# Nanobody mutants against Hfq

The target is the bacterial RNA-binding protein Hfq.

Target sequence: MAAVNIQDNVLQYLKSEREIIKIFLMKGFQIQGTVIDFDTFVILLESEGKKQLIYKHAISTIQLPDNFNLTA

Starting nanobody, numbered sequentially along the chain: QVQLVESGGGLVRTGGSLRLSCAASGSISNPNFRKWYRQAPGLQREWIATIFSESLVRYASSVEGRFTGSRENEETVYLYLNNLEPEDTAVYYCEVLDPETDERYWGQGTQVTVSS

Predicted complex (target, then binder):
Amino acid sequence: MAAVNIQDNVLQYLKSEREIIKIFLMKGFQIQGTVIDFDTFVILLESEGKKQLIYKHAISTIQLPDNFNLTA
Amino acid sequence: QVQLVESGGGLVRTGGSLRLSCAASGSISNPNFRKWYRQAPGLQREWIATIFSESLVRYASSVEGRFTGSRENEETVYLYLNNLEPEDTAVYYCEVLDPETDERYWGQGTQVTVSS
């Protein structure tokens, strides 16, 4: 029926809740931090007191917090 | 400006089920994930679920396995309450965040009362 943007809804939620998440990068590096902001191309993350601008194309996986479930 | 209306509450016996609805109207911005909270008398408002899409929901551990959230479209989400217990008695609220203003909008709530 109506389509929602899962990526944007999840990212906005993580930003608003200041959840600590783990991001896996394409080269096997992982980074843990909180989402400060994002747009179409990047995620601004704060990790260990540093702010990092991560290009989405460099991301392999974002590990979601616990208790995310599929509906139905 | 977003307006939210919760409905579907009522009186039910222990072990019963209800379906709550939350309908949004007005200017709905994306991203528009929807949250459910509840507030029992004398207690703080408790987060219970966040509905991201037609397929993805996050639950508080206190309700996981008993409550199910779902999304029909951009305007309407549901919360199915199963195996209800007296401790689930509360006013249930729906919330949306406007990402442009960081403002949160709430409905009037719908009362759920679970008798023993």

Every structure and binding outcome here is a computed prediction, and nothing has been measured.

## 1. F33->N

The binder change F33->N, in CDR1, is expected to hurt badly. F33 lies against N9, Q12 and Y13 on the target helix, and the mutant cannot be placed reliably. A small polar amide probably cannot cover the surface that the ring does. The starting design remains the incumbent.

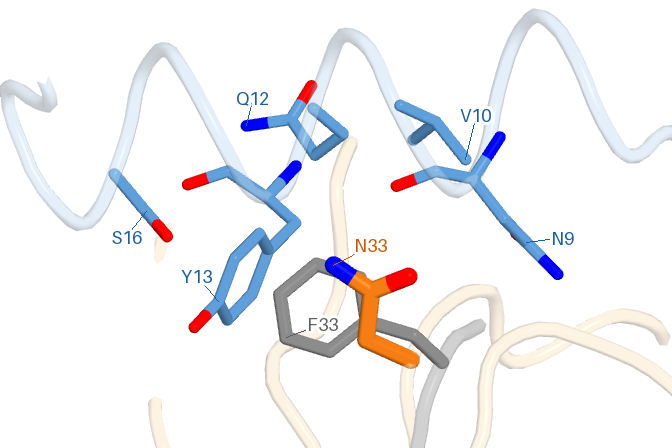
F33->N overlaid on the incumbent's pose, with the old side chain gray, the new one orange, and target residues including N9, Q12 and Y13 blue. Only one of the repeated predictions is pictured each time, with dashes for its possible hydrogen bonds; the text counts only contacts that most of the models share.

## 2. S55->R

With S55->R in CDR2, predicted binding is essentially unchanged. Both residues make a backbone-to-backbone hydrogen bond with target T71. Arginine adds a bond to the T71 backbone, while binder V57 loses its contact with that residue. These effects may offset each other, and the incumbent keeps serine.

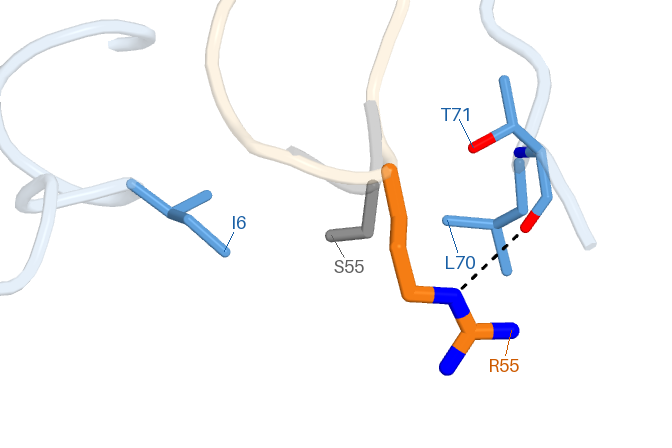
S55->R beside target I6, L70 and T71.

## 3. P31->V, T50->R, R58->S

Combining P31->V, T50->R and R58->S gives a large predicted loss. In the incumbent, P31 touches target D8, N9 and Q12, and T50 touches target Y13. Binder R58 hydrogen-bonds to target Y13 and the D66 backbone and forms a salt bridge with E19. Serine is too short to span that network, a plausible cause, though the mutant's placement is uncertain and no change is isolated.

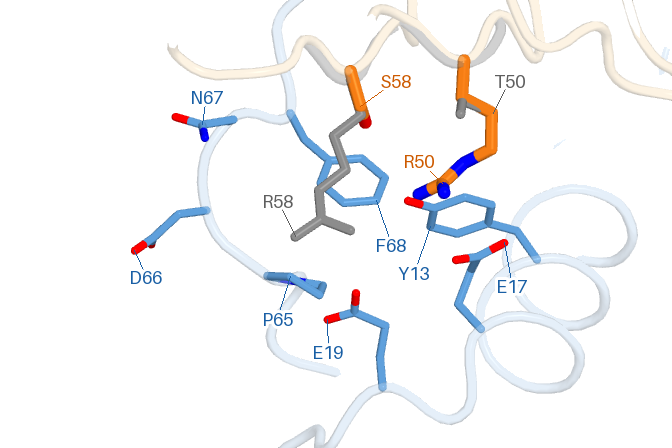
R58->S and T50->R overlaid on the incumbent's pose, near target Y13, E19 and D66.

## 4. K35->L, S55->I, V57->Y

The mutant carrying K35->L, S55->I and V57->Y is expected to be a much weaker binder. Leucine cannot keep the salt bridge from binder K35 to target E17. Binder S55 and V57 pair with the backbone of target T71 and N69, and bulkier side chains might disturb that pairing. No dependable model emerges to distinguish these explanations.

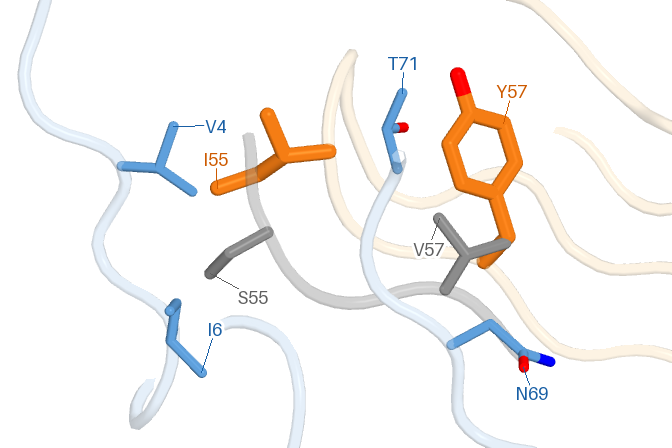
V57->Y and S55->I with target I6, N69 and T71.

## 5. N32->L

Predicted binding is weaker with N32->L in CDR1. Binder N32 hydrogen-bonds to target N9 through its backbone, which leucine could also do in principle. That contact therefore does not explain the loss, and the mutant's position on the target is unresolved.

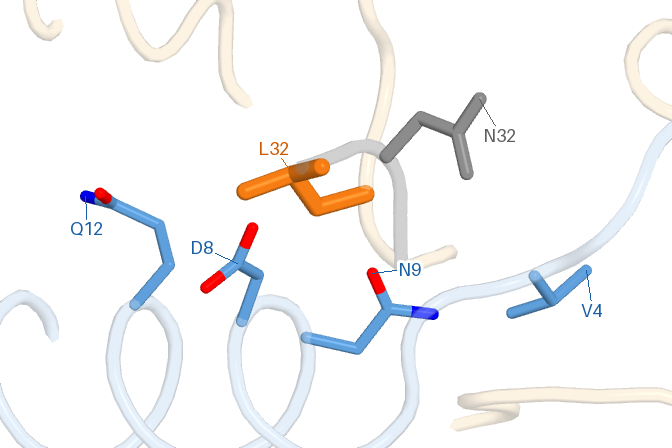
N32->L near target D8, N9 and Q12.

## 6. F33->I, Y59->H, P99->K

Together, F33->I, Y59->H and P99->K are expected to hurt. In the incumbent, F33 and P99 both touch target Q12, while Y59 meets target N67 and N69. Losing the flat ring against the helix may matter, but with the binding geometry in doubt, the cost cannot be assigned to any one change.

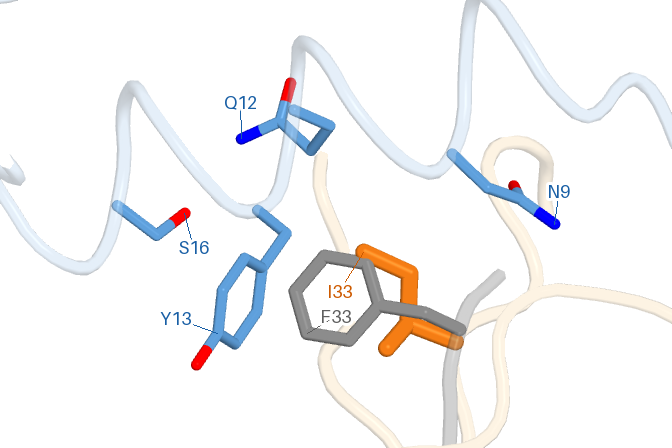
F33->I with target N9, Q12 and Y13.

## 7. K35->P, S53->R, V57->I

A large predicted loss follows K35->P, S53->R and V57->I. Proline removes the charge that pairs with target E17 and may distort the binder's own strand. Arginine brings a long, charged chain to where serine sits against target I6, and isoleucine adds bulk beside target T71. Any of these could contribute, as the complex is not modelled reliably.

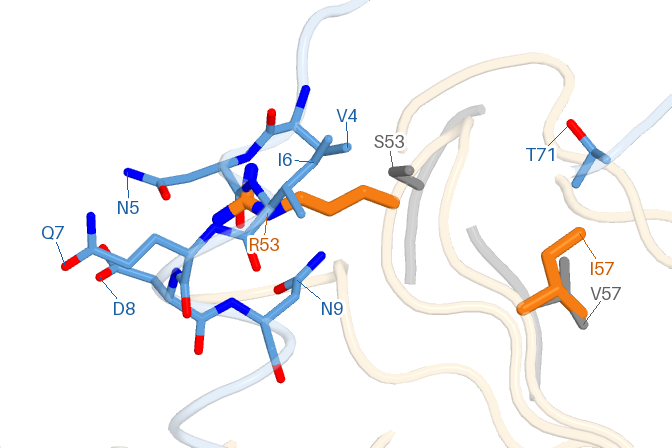
S53->R and V57->I overlaid on the incumbent's pose, near target I6, N9 and T71.

## 8. Y59->H

On its own, Y59->H in CDR2 is expected to help. Histidine keeps the backbone pairing with target N67 and hydrogen-bonds to target N69, which tyrosine only rested against. Binder V57 also gains contact with N69, while binder R58 loses contact with target P65. The smaller polar ring seems to suit this pair of asparagines. This mutant becomes the incumbent.

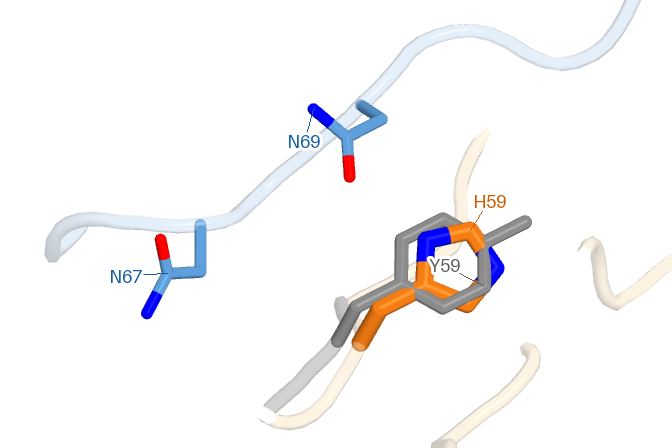
Y59->H beside target N67 and N69.

## 9. K35->Y, F52->V, S55->N

With K35->Y, F52->V and S55->N, predicted binding is far weaker. Binder F52 sits among target N9, V10, Y13 and F68, bridging the helix and the strand. Valine would probably leave that space underfilled, and tyrosine at binder position 35 gives up the salt bridge to target E17. Both explanations are tentative, since the mutant has no settled placement.

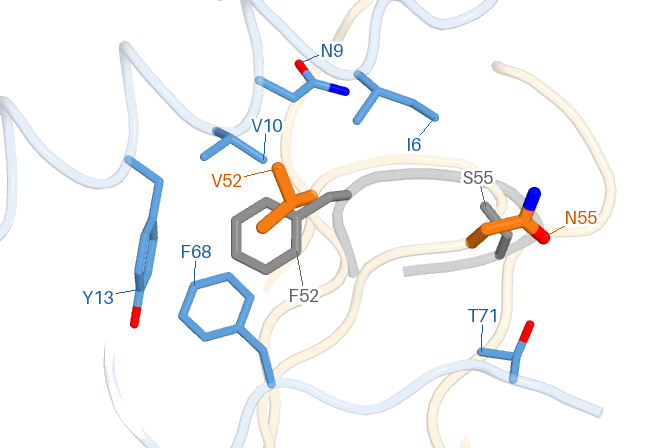
F52->V and S55->N overlaid on the incumbent's pose, with target V10, Y13, F68 and T71.

## 10. N32->L

N32->L, now made alongside H59, is expected to hurt substantially. In this incumbent, N32 hydrogen-bonds to target N9 through both side chain and backbone. Leucine keeps the backbone bond and leans on target N9 and Q12, but cannot replace the amide's bond.

Nearby, binder P31 loses target D8 and Q12, and binder F33 loses its backbone bond to N9, although binder R58 regains target P65. The asparagine probably helps seat this whole stretch of CDR1.

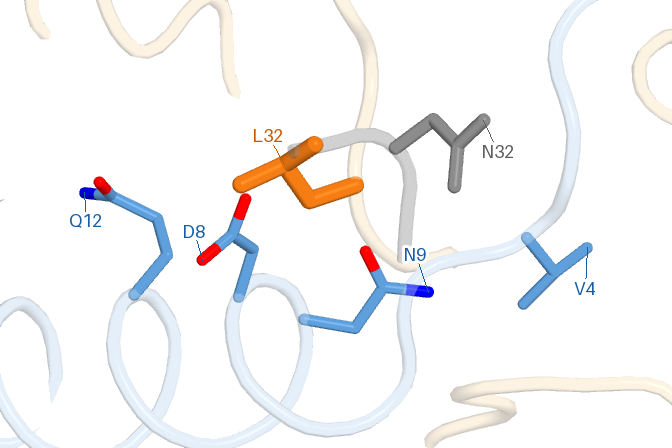
N32->L with target V4, D8, N9 and Q12.

## 11. V57->H, R58->Q, P99->L

The combination V57->H, R58->Q and P99->L is expected to make a much weaker binder. Glutamine can hydrogen-bond but lacks arginine's reach and its charge for target E19. Histidine puts a polar ring where valine meets target N69 and T71, while binder P99 only grazes target Q12. The CDR2 changes are the likelier causes, though the mutant's pose is too uncertain to tell.

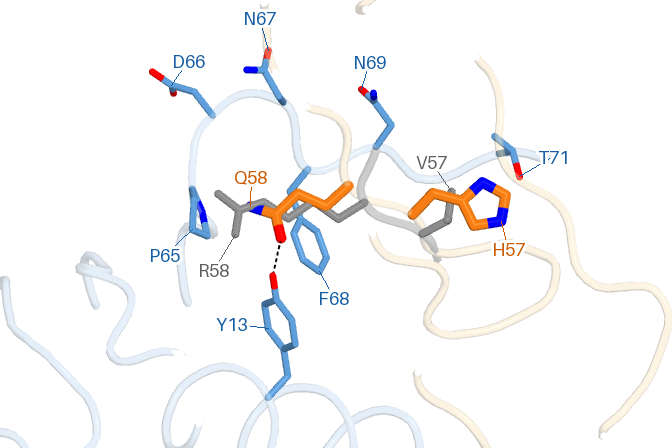
R58->Q and V57->H near target Y13, F68, N69 and T71.

## 12. V57->I, R58->L, L97->M

Predicted binding falls steeply with V57->I, R58->L and L97->M. The changes at binder positions 57 and 97 are conservative, and L97 only brushes target Q12 and S16. Leucine at 58, however, can make none of arginine's polar links to target Y13, E19 and D66. Without a trustworthy complex, that is only the most plausible explanation.

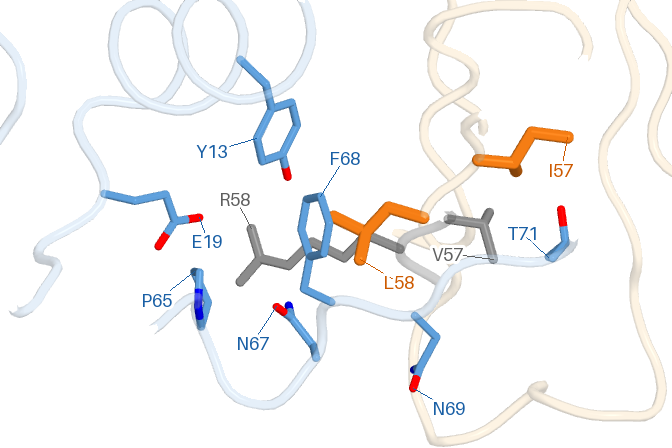
R58->L and V57->I with target Y13, E19, N69 and T71.

## 13. F33->N, T50->W, R58->V

Making F33->N, T50->W and R58->V together brings a large predicted loss. All the original residues touch target Y13. The mutant shrinks the side chains at 33 and 58 and adds a bulky indole at 50, so the fit around that tyrosine is probably disrupted. No convincing bound arrangement is found.

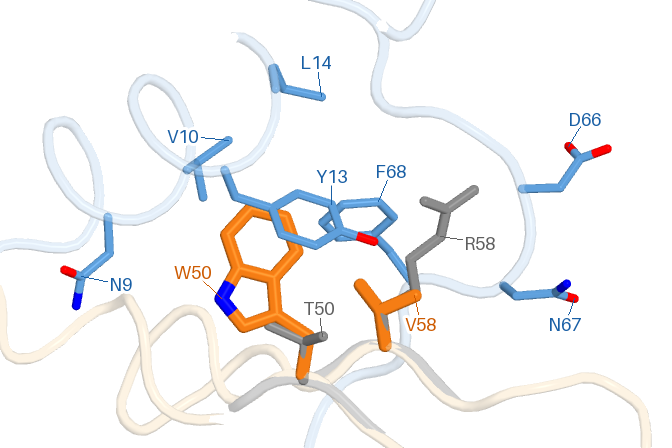
R58->V and T50->W overlaid on the incumbent's pose, around target V10, Y13 and F68.

## 14. V57->L

The single change V57->L is expected to hurt severely. Binder V57 pairs with the backbone of target N69 and lies against N69 and T71. Valine's branching favors an extended strand, which could matter here, but the old contacts do not explain so large a loss, and the new ones cannot be established. The incumbent still carries only Y59->H.

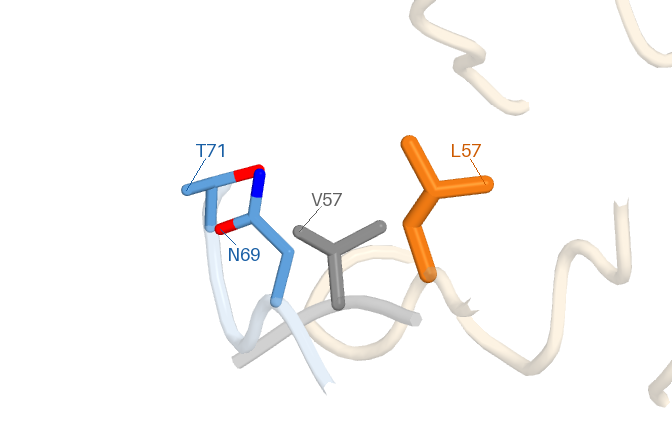
V57->L beside target N69 and T71.

## 15. I28->T, F33->Y, L97->Y

I28->T, F33->Y and L97->Y together give a predicted gain. Binder T28 touches target M1, where isoleucine had no lasting contact. Binder Y33 preserves the ring's contacts with target N9, Q12 and Y13 and the backbone bond to N9. In CDR3, Y97 rests against Q12, which leucine only skimmed, and in CDR1, N32 gains a hydrogen bond to the backbone of target A3.

Fuller coverage of the helix and N-terminus may explain the gain, but no single change can take the credit. All three enter the incumbent.

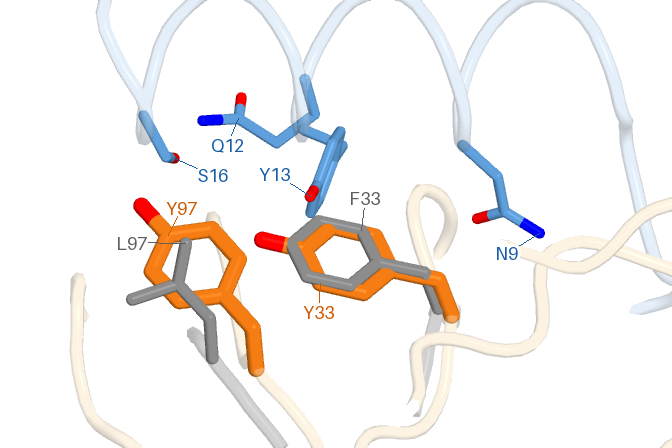
F33->Y and L97->Y with target N9, Q12, Y13 and S16.

## 16. V57->L, P99->A, R104->D

The mutant with V57->L, P99->A and R104->D is expected to be a stronger binder. L57 keeps valine's contacts and also reaches target L70. Binder H59 and S61 gain contacts with target N67, and framework G69 pairs with the backbone of target A72. Meanwhile, binder P31 loses target D8 and binder Y97 loses target Q12.

Neither A99 nor D104 in CDR3 touches the target consistently, and R104 had only a glancing contact with target S16. V57->L alone was a large predicted loss in mutant 14, so its effect appears to depend on the surrounding sequence, for reasons the contacts do not reveal. All three changes are carried forward.

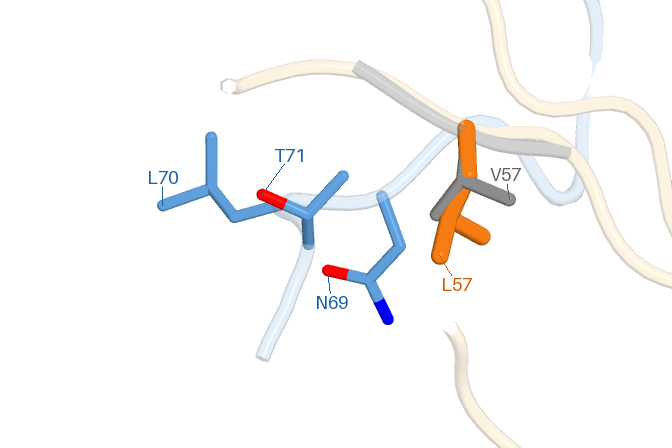
V57->L with target N69, L70 and T71.

## 17. L57->V, R58->F, H59->Y

Predicted binding is much weaker after L57->V, R58->F and H59->Y. Binder positions 57 and 59 revert to their starting residues along target N67 to T71. Phenylalanine at 58 could still lie against target Y13 and F68, but offers neither charge nor side-chain hydrogen bonds. Bulk alone may not suffice there, although the reversions could contribute and the mutant's placement is unclear.

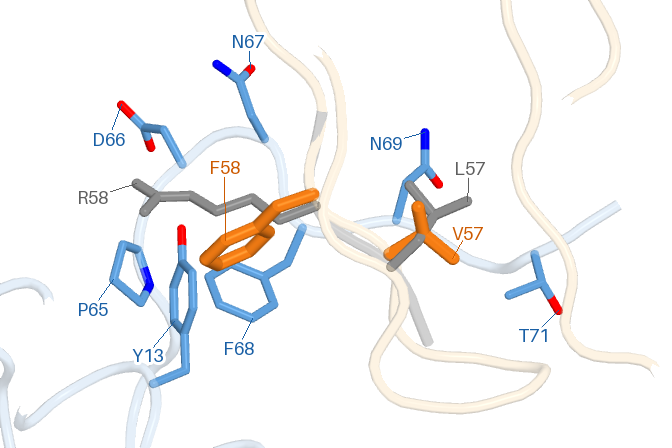
R58->F and L57->V overlaid on the incumbent's pose, near target Y13, F68 and N69.

## 18. Y33->L

Y33->L results in a predicted loss. Leucine still touches target N9, Q12 and Y13, but the backbone bond to N9 disappears. Binder N32 also loses hydrogen bonds to target A3 and N9, and binder K35 loses contact with target Y13. The aromatic ring may therefore position its neighbors as well as cover the helix. The incumbent keeps Y33.

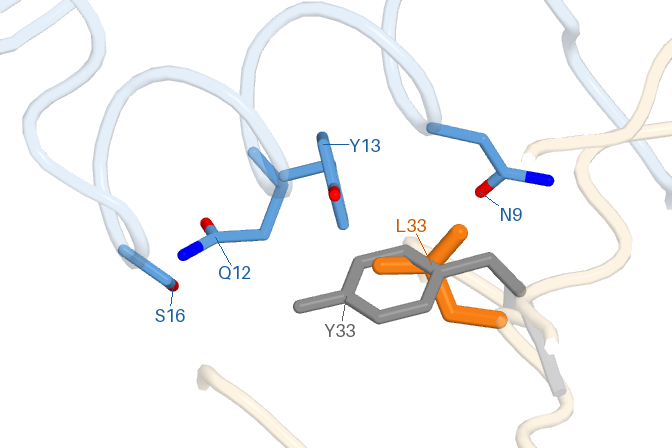
Y33->L against target N9, Q12 and Y13.

## 19. S29->T, F52->N, H59->F

S29->T, F52->N and H59->F are jointly expected to hurt greatly. Binder S29 makes only faint contact with target A2, and binder H59 lies along target N67. The likeliest cause is F52->N, which puts a small polar group among target V10, Y13 and F68, but it is not isolated and the mutant yields no reliable complex. The incumbent stands.

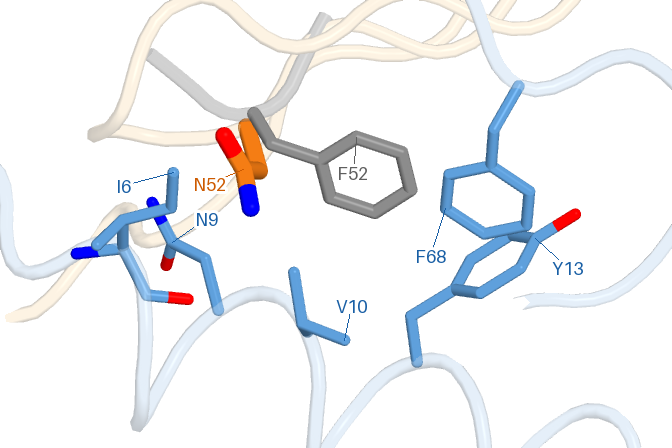
F52->N overlaid on the incumbent's pose, among target N9, V10, Y13 and F68.

## The final design and what Hfq favors

Mutant 16 is the best overall and is expected to be a much stronger binder than the start, with a confidently modelled interface. It carries I28->T, F33->Y, V57->L, Y59->H, L97->Y, P99->A and R104->D.

Final sequence: QVQLVESGGGLVRTGGSLRLSCAASGSTSNPNYRKWYRQAPGLQREWIATIFSESLLRHASSVEGRFTGSRENEETVYLYLNNLEPEDTAVYYCEVYDAETDEDYWGQGTQVTVSS

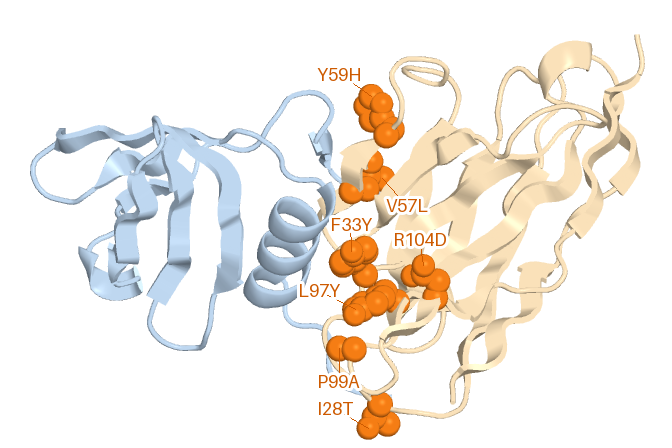
The final complex, with the target pale blue, the binder pale orange and side chains that differ from the start as orange spheres.

The predictions favor a binder that surrounds target Y13, with aromatic rings at binder positions 33 and 52 and a small residue at 50. They also favor positive charges at binder 35 and 58, facing target E17 and E19, and asparagine at binder 32 to hydrogen-bond with target N9. Single changes support the preferences at 32 and 33, while those at 35, 50, 52 and 58 are inferred from contacts and combined changes.

Along target N67 to T71, the models favor backbone pairing through binder positions 55, 57 and 59. Position 55 accepts serine or arginine, and histidine is preferred to tyrosine at 59. Position 57 suits valine or leucine, with leucine favored only in the company of other changes.

The changes to avoid, on these predictions, are removing the rings at 33 or 52, putting leucine at 32, and giving up the charge at 35 or 58. Every mutant that replaces binder K35, F52 or R58 shows a large predicted loss.